User: What surface does this minibinder cover on its target, the nucleotide exchange factor GrpE from Lactobacillales?

Target: ISNIQKRNAKERQDAAKYRSQSLAQNLLNVIDNLERAIASPSESEDAQNLKKGIEMVYESFLYALKEEGIEEIDALDQPFDPTLHHAVQTVPVEEGQEADLVVQVYQKGYKLKDRVLRPAMVIVSQ

Starting binder: SESTKEIIRQILEPMEYILDEAKKEKEEELEDDDEDGDDDEDEIRILENIIRLLEDRIEDIKEVLDS

Folding the sequences together gives this model.
């Protein structure tokens, strides 16, 4: 009986973890759309004011995700780590610069606690 | 401009979809609500935080669009 109760508790914990992961993955699409809207060209003051409002919403999203255990993966100026980063391009090493360093983040990556939801898409020195 | 507002409106649709999904998950957890002496309370709390986040941010976006 005790082993059965422990197994049932673990199954409920696993289900909750996967539901949170599914919701978090869907929220990454919202984050990408917010970033796209912020980055889009705007010519009018009205469009710039709208984008400032959306930027505040974007920051609030990131803050709330962090409270739930979803954090941006450290990438810029870090050693390339294939468990966290995905290199989409390489550039030549500059003088005095080390090889295998992330020199640019093309798309932000996120992790849920210890699980990578999406790697950071990066440009690496070689 | 209207094109910028349209881009912003397109962000609302997936947000409202995710909100509806979170509410459905919470309702399903509450229907299965018997004794909550373990981690089930934490799952409902996570769903409530996601719901609150989405409701607040959807309202903020709508206010930006209506200004």
């Amino acid at each position: 009986i005790s082993n059965i109760q422990k197994r049932n508790a673990k199954e409920r914990q696993d289900a909750a973890k996967y539901r949170s992961q599914s919701l978090a993955q869907n929220l990454l699409n919202v984050i990408d759309n917010l970033e796209r809207a912020i980055a889009s060209p705007s010519e009018s003051e009205d469009a710039q004011n709208l984008k400032k409002g959306i930027e505040m919403v974007y920051e609030s999203f990131l803050y709330a995700l962090k409270e739930e255990g979803i954090e941006e993966i450290d990438a810029l100026d870090q050693p390339f780590d294939p468990t966290l980063h995905h290199a989409v391009q390489t550039v030549p090493v500059e003088e005095g610069q080390e090889a295998d360093l992330v020199v640019q983040v093309y798309q932000k990556g996120y992790k849920l606690k210890d699980r990578v939801l999406r790697p950071a898409m990066v440009i690496v020195s070689q | 401009s209207e094109s910028t507002k349209e881009i912003i409106r397109q962000i609302l649709e997936p947000m409202e979809y995710i909100l509806d999904e979170a509410k459905k998950e919470k309702e399903e957890e509450l229907e299965d609500d018997d004794e909550d002496g373990d981690d089930d309370e934490d799952e409902i709390r996570i769903l409530e935080n996601i719901i609150r986040l989405l409701e607040d941010r959807i309202e903020d976006i709508k206010e930006v669009l209506d200004s």

Expert: The surface is mostly helical, with hydrophobic side chains among polar and charged ones, and it takes in a little strand and loop. The binder consists of two helices joined by an acidic loop. Every structure here, and every gain, loss or lack of change, is a computed estimate rather than a measurement.

User: What does the binder mutation Ile8Leu do?

Expert: Ile8, in helix 1, has no assignable partners because the starting binder cannot be placed reliably. The mutation is predicted to be deleterious. Placement stays uncertain, so contacts offer no explanation. The starting sequence remains the baseline, the best design so far, on which each variant is built and judged.

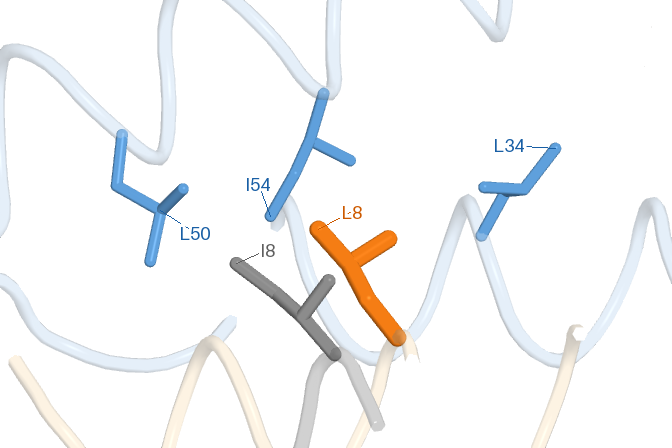
Ile8Leu is shown with the old side chain in gray, the new one in orange, and target Leu34, Leu50 and Ile54 in blue. These views use one predicted model apiece and draw its polar contacts as dashes; a bond that most other predictions lack is treated as absent in the text.

User: What about reversing a charge with Arg57Glu?

Expert: Arg57, in helix 2, also lacks dependable contacts. The reversal is predicted to be neutral and is not kept. With the binder's position still unresolved, this says little about the site.

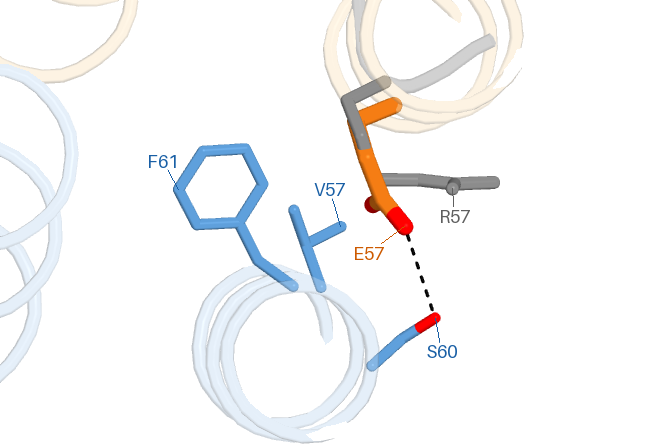
Arg57Glu appears with target Val57, Ser60 and Phe61.

User: And Thr4Val?

Expert: Thr4 sits early in helix 1, its partners unknown. The modelled interface improves, and this variant becomes the baseline. The binder now has a credible position, with its Val4 against target Leu50. Exchanging a hydroxyl for a methyl probably suits that hydrophobic neighbor.

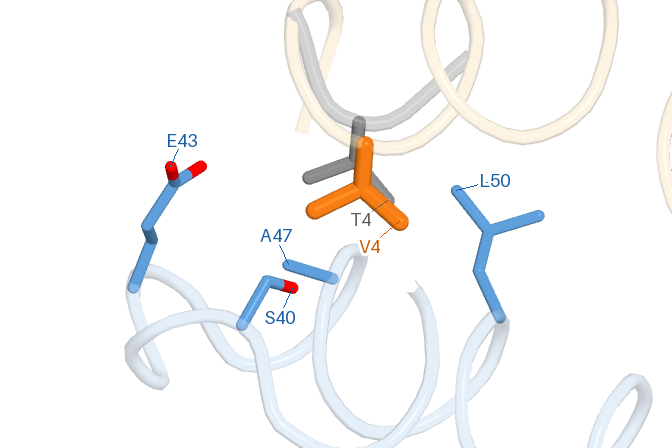
Thr4Val is shown with target Ser40, Glu43, Ala47 and Leu50.

User: How do Lys5Glu, Ile7Gln and Leu53Ile fare together?

Expert: In helix 1, Lys5 touches target Leu50 and Ile7 touches target Ala37; in helix 2, Leu53 meets target Phe61 and Ala64. The combination is predicted to be strongly beneficial, and all three are carried forward.

Glu5 keeps its partner and Gln7 only grazes its own, while Ile53 adds target Leu27, Leu65 and Glu68. Binder Glu43 gains a hydrogen bond to target Ser20, though binder Ile18 and Val64 lose some packing. Isoleucine's branching may fit the hydrophobic patch better, but its contribution is not isolated.

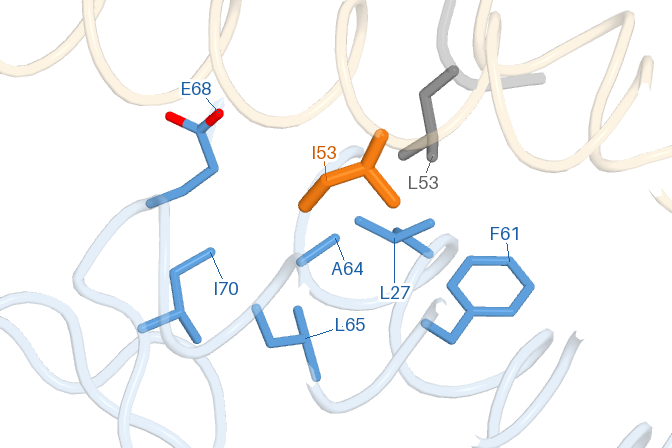
Leu53Ile is shown among target Leu27, Phe61, Ala64, Leu65, Glu68 and Ile70.

User: What happens with Ile61Glu?

Expert: Ile61, in helix 2, rests on target Val57. The modelled interface deteriorates sharply, so isoleucine stays. The binder can no longer be placed reliably, plausibly because burying a carboxylate against a hydrophobic surface costs it its surrounding water.

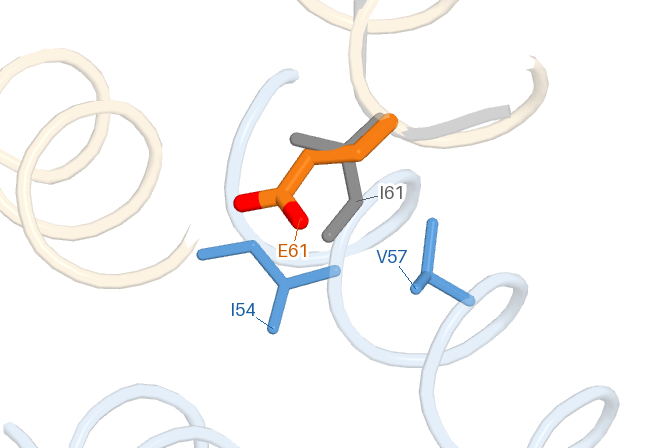
Ile61Glu appears with target Ile54 and Val57.

User: And Ile18Ser, Glu28Lys and Arg57Thr?

Expert: In helix 1, Ile18 touches target Asn26 and Glu28 has no consistent partner. Arg57 lies against target Ser60 and Phe61. This variant is predicted to be severely damaging and is dropped. Ser18 only brushes target Leu23 and Asn26, Thr57 retains just Phe61, and binder Met15 loses that same target residue. The shorter side chains may leave gaps, though the blame cannot be divided.

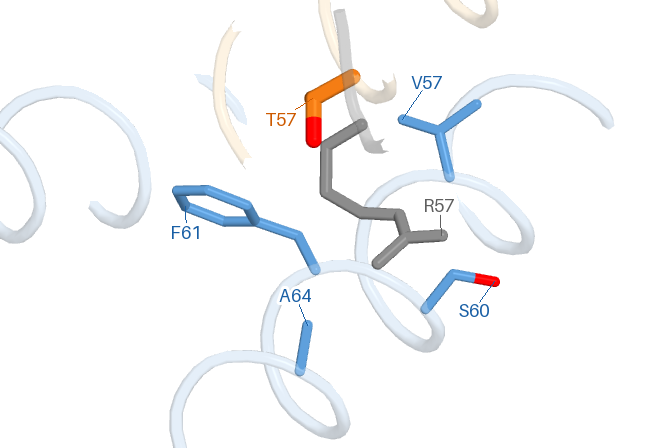
Arg57Thr is shown with target Val57, Ser60, Phe61 and Ala64.

User: What about Ile18Met, Glu29Gln and Asp60Asn?

Expert: Ile18 meets target Asn26, Glu29 in helix 1 skims target Ala16 and Arg19, and Asp60 in helix 2 touches target Val57. The set is predicted to be deleterious, so the baseline stands. Met18 adds target Leu27, Gln29 rests on target Ala16, and Asn60 keeps its partner. These contacts do not explain the decline.

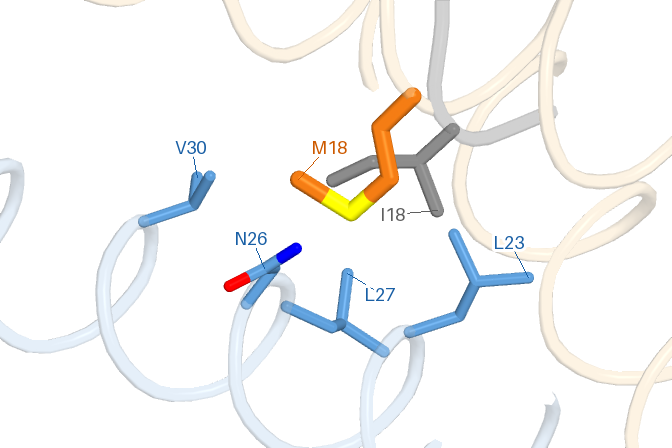
Ile18Met appears with target Leu23, Asn26, Leu27 and Val30.

User: And Ile18Arg alone?

Expert: This again replaces the side chain against target Asn26. The modelled interface deteriorates greatly, and Ile18 stays. No dependable arrangement remains, perhaps because a long, charged residue fits poorly near the target's Leu23 and Leu27.

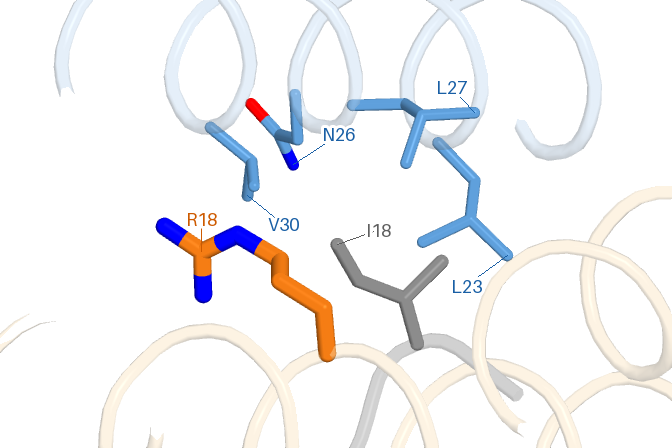
Ile18Arg is shown with target Leu23, Asn26, Leu27 and Val30.

User: What do Gln7Trp, Glu43Trp and Leu47Val do?

Expert: Gln7 grazes target Ala37. In helix 2, Leu47 touches target Ser20, while Glu43 meets target Ala16 and Lys17, hydrogen-bonds to Ser20 and forms a salt bridge with Arg115. Together the mutations are predicted to be highly damaging, and none is kept.

Trp7 rests on target Ala37, Trp43 meets target Ser20 and Leu23, and Val47 scarcely reaches that leucine. Losing the glutamate's polar bonds is one plausible cause, alongside lost packing by binder Ile46 and Ile50.

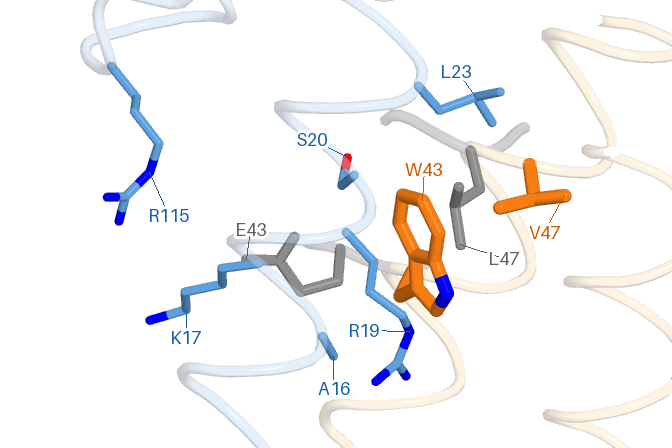
Glu43Trp and Leu47Val appear with target Ala16, Lys17, Arg19, Ser20, Leu23 and Arg115.

User: How about Ser1His, Asp36Asn and Ile46Val?

Expert: Loop residues Ser1 and Asp36 have no lasting contacts, whereas Ile46 in helix 2 meets target Ser20, Leu112 and Arg115. The modelled interface deteriorates, leaving the baseline in place. None of the new residues holds a contact, and binder Glu43 loses its salt bridge. Valine may be too short here, although it is not tested alone.

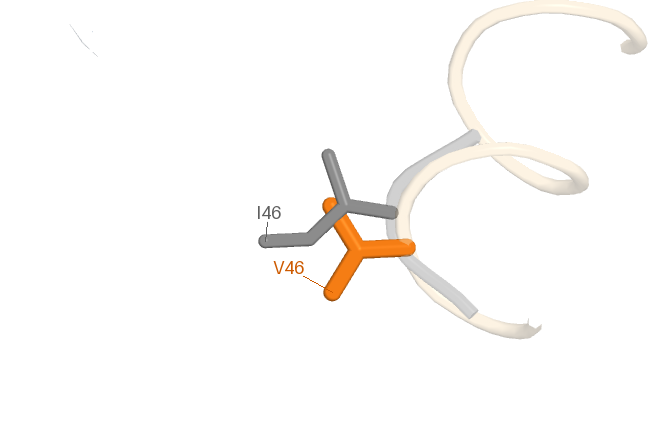
Ile46Val is shown with the old binder overlaid on the new pose and no target residue near enough to draw.

User: And Glu21Leu, Asp33Asn and Ile61Val?

Expert: Glu21 in helix 1 touches target Leu23, Asp33 in the loop has no regular partner, and Ile61 meets target Val57. The variant is predicted to be damaging and is set aside. Leu21 only skims the target, Val61 shifts to target Ile54, and binder Glu25 loses its salt bridge with target Arg19. Several small disturbances may be adding up.

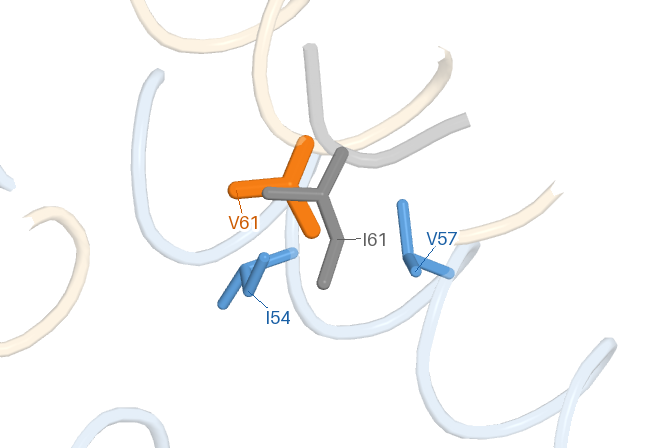
Ile61Val is shown with target Ile54 and Val57.

User: What does Arg57Tyr do?

Expert: Arg57 lies along target Ser60 and Phe61. Tyrosine is predicted to be strongly deleterious and is not adopted. It keeps both partners, adds target Val57 and hydrogen-bonds to the Ser60 backbone. However, binder Met15 loses target Phe61, and binder Glu43 loses target Ala16 and Lys17. The rigid ring may gain local contacts at the expense of the wider fit.

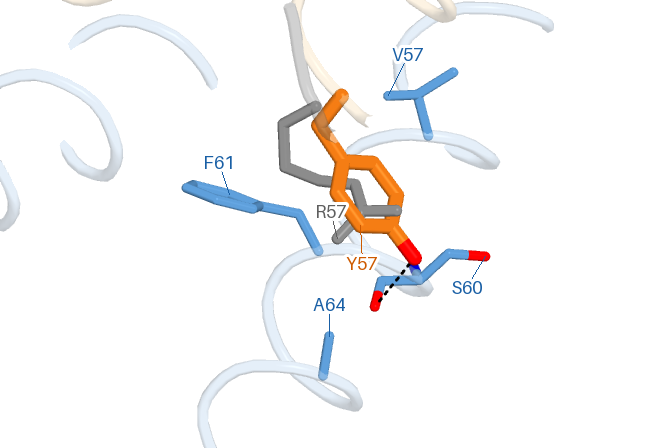
Arg57Tyr appears with target Val57, Ser60, Phe61 and Ala64.

User: And Arg57Met?

Expert: Starting from the same contacts with target Ser60 and Phe61, the modelled interface again deteriorates sharply, so arginine stays. Met57 meets target Leu34 and Phe61, while binder Met15 and Glu43 suffer the same losses as with tyrosine. Methionine is flexible, so rigidity cannot be the whole explanation. This position probably favors arginine's combination of a long stem and a charged tip.

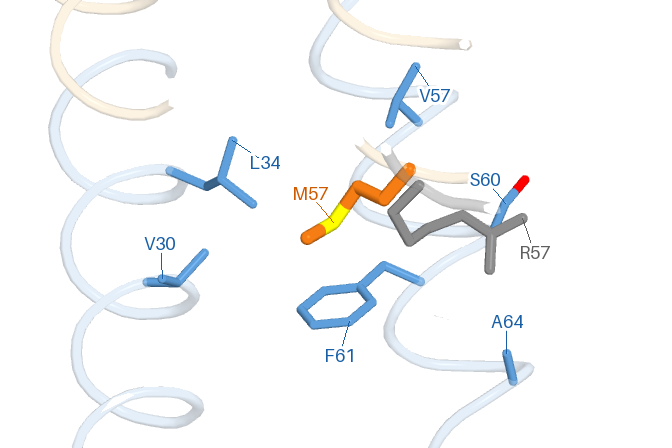
Arg57Met is shown with target Val30, Leu34, Val57, Ser60, Phe61 and Ala64.

User: What about Ile8Tyr, Ile46Thr and Ile53Val?

Expert: Ile8 touches target Ile54; Ile46 meets target Ser20, Leu112 and Arg115; and Ile53 covers the patch around target Phe61. This set is predicted to be deleterious and is discarded. Tyr8 adds target Ala37 and Leu50, but Thr46 makes only glancing contact and Val53 loses target Leu27, Leu65 and Glu68. Thinner packing along helix 2 may outweigh the additions.

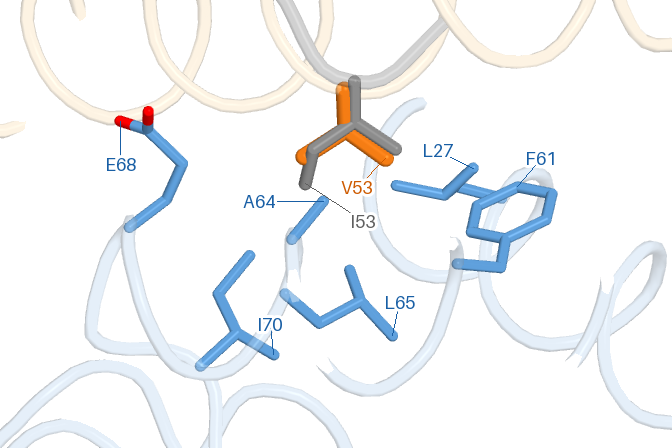
Ile53Val appears among target Leu27, Phe61, Ala64, Leu65, Glu68 and Ile70.

User: And Asp36Lys?

Expert: Asp36 sits in the loop without a stable partner. The mutation is predicted to be tolerated, with no clear gain, so the baseline is unchanged. Lysine finds no partner either, which probably explains why the charge matters little.

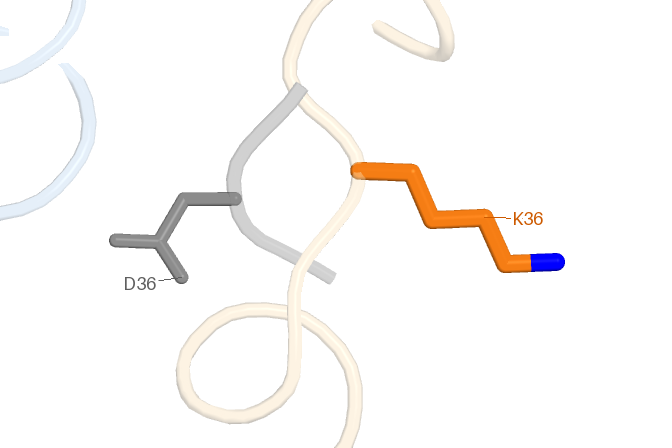
Asp36Lys is shown with the old binder superimposed on the new pose and no target residue within drawing range.

User: How do Ile8Met, Ile18Val and Arg45Trp fare?

Expert: Ile8 touches target Ile54, Ile18 touches target Asn26, and Arg45 in helix 2 lies near the like charge of target Lys113. The variant is predicted to be severely damaging and is not kept. Met8 adds target Leu34, Val18 retains its partner, and Trp45 rests on target Leu112 and Lys113. With packing added and a possible repulsion removed, the contacts leave this result unexplained.

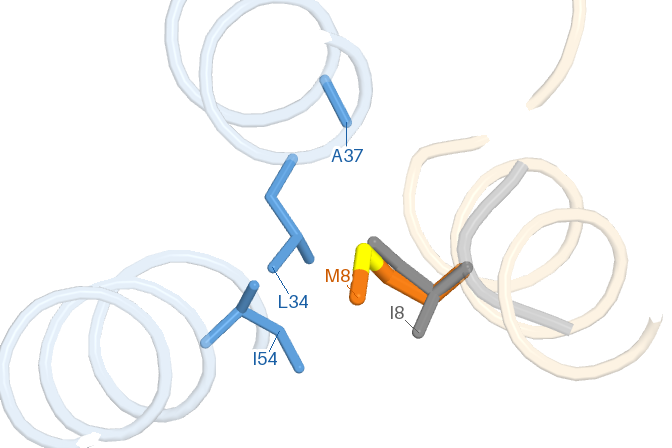
Ile8Met appears with target Leu34, Ala37 and Ile54.

User: What happens with Arg52Tyr?

Expert: Arg52, in helix 2, forms a salt bridge with target Glu68. Tyrosine is predicted to be advantageous and enters the baseline. It lies against Glu68 and hydrogen-bonds to target Glu67, while binder Ile50 gains target Leu27 and binder Leu54 gains target Phe61. An exposed salt bridge competes with water, so a ring offering both packing and a hydroxyl may seat the helix better.

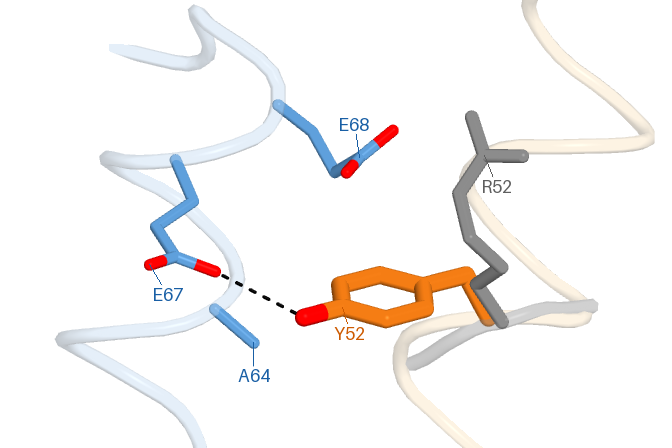
Arg52Tyr is shown with target Ala64, Glu67 and Glu68.

User: And Pro14Gln, Glu35Leu and Asn49Ser?

Expert: Pro14 in helix 1 touches target Val30, Glu35 in the loop has no settled partner, and Asn49 in helix 2 meets target Glu68. The modelled interface improves, and all three join the baseline.

Gln14 and Ser49 keep those contacts and add hydrogen bonds to target Asn33 and Glu68, respectively. Leu35 brushes target Arg12, while binder Asp39 loses a hydrogen bond to target Gln13. The new bonds may help, as may removing a proline from a helix, but no single mutation can take the credit.

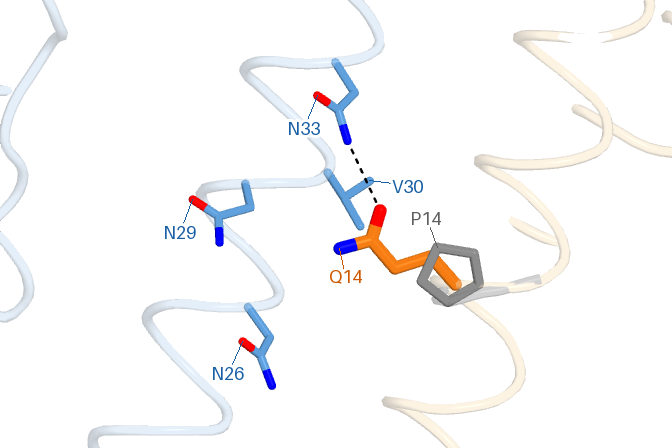
Pro14Gln appears with target Asn26, Asn29, Val30 and Asn33.

User: What about Ile18Ala, Glu25Asn and Glu28Phe?

Expert: In helix 1, Ile18 touches target Asn26, Glu25 forms a salt bridge with target Arg19, and Glu28 has no regular partner. The combination is predicted to be neutral, so the baseline holds. Ala18 makes only light contact, Asn25 hydrogen-bonds to the backbone of target Arg19, and Phe28 lies against that arginine. These gains may offset the lost salt bridge and reduced packing.

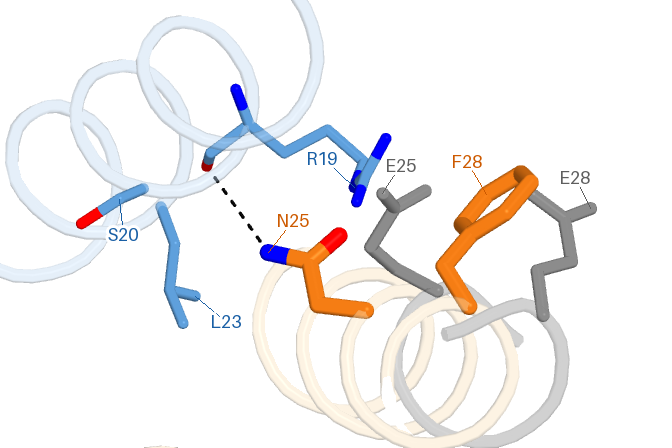
Glu25Asn and Glu28Phe are shown with target Arg19, Ser20 and Leu23.

User: Which design is best overall?

Expert: It carries Thr4Val, Lys5Glu, Ile7Gln, Pro14Gln, Glu35Leu, Asn49Ser, Arg52Tyr and Leu53Ile. Its interface is modelled with confidence and improves greatly on the start.

Final binder: SESVEEQIRQILEQMEYILDEAKKEKEEELEDDDLDGDDDEDEIRILESIIYILEDRIEDIKEVLDS

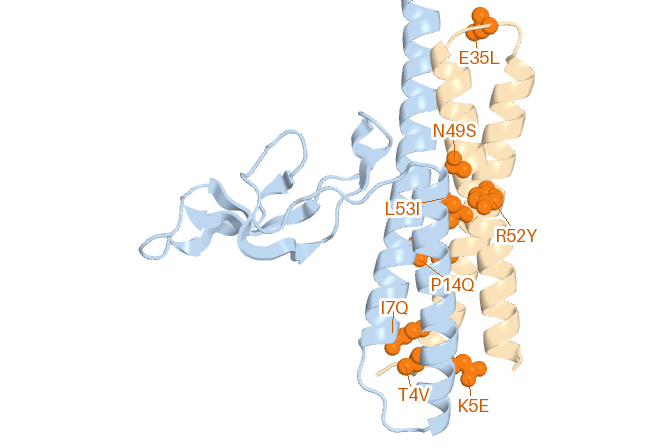
The final complex is shown with the target in pale blue, the binder in pale orange and side chains that differ from the start as orange spheres.

User: So what does this target want from a binder?

Expert: The predictions favor a hydrophobic face spanning both binder helices. Ile53 and Leu54 cover target Leu27 and Phe61, Met15 meets target Val30 and Phe61, and Ile8, Ile61 and Val64 gather around target Ile54. Val4, against target Leu50, has the support of a single mutation. Ile46 reaches target Leu112 and Arg115, and variants that shorten it or Ile53 fare worse, though always with other mutations present.

Around that face, they favor matched polar groups: binder Glu43 at target Ser20 and Arg115, binder Gln14 at target Asn33, and binder Ser49 and Tyr52 along target Glu67 and Glu68. The most direct evidence is for Tyr52 and for keeping binder Arg57 beside target Ser60.

They argue against glutamate at binder position 61, arginine at 18, and tyrosine or methionine at 57, while loop position 36 accepts either charge. Above all, they favor preserving the fit along both helices over adding contacts at one side chain.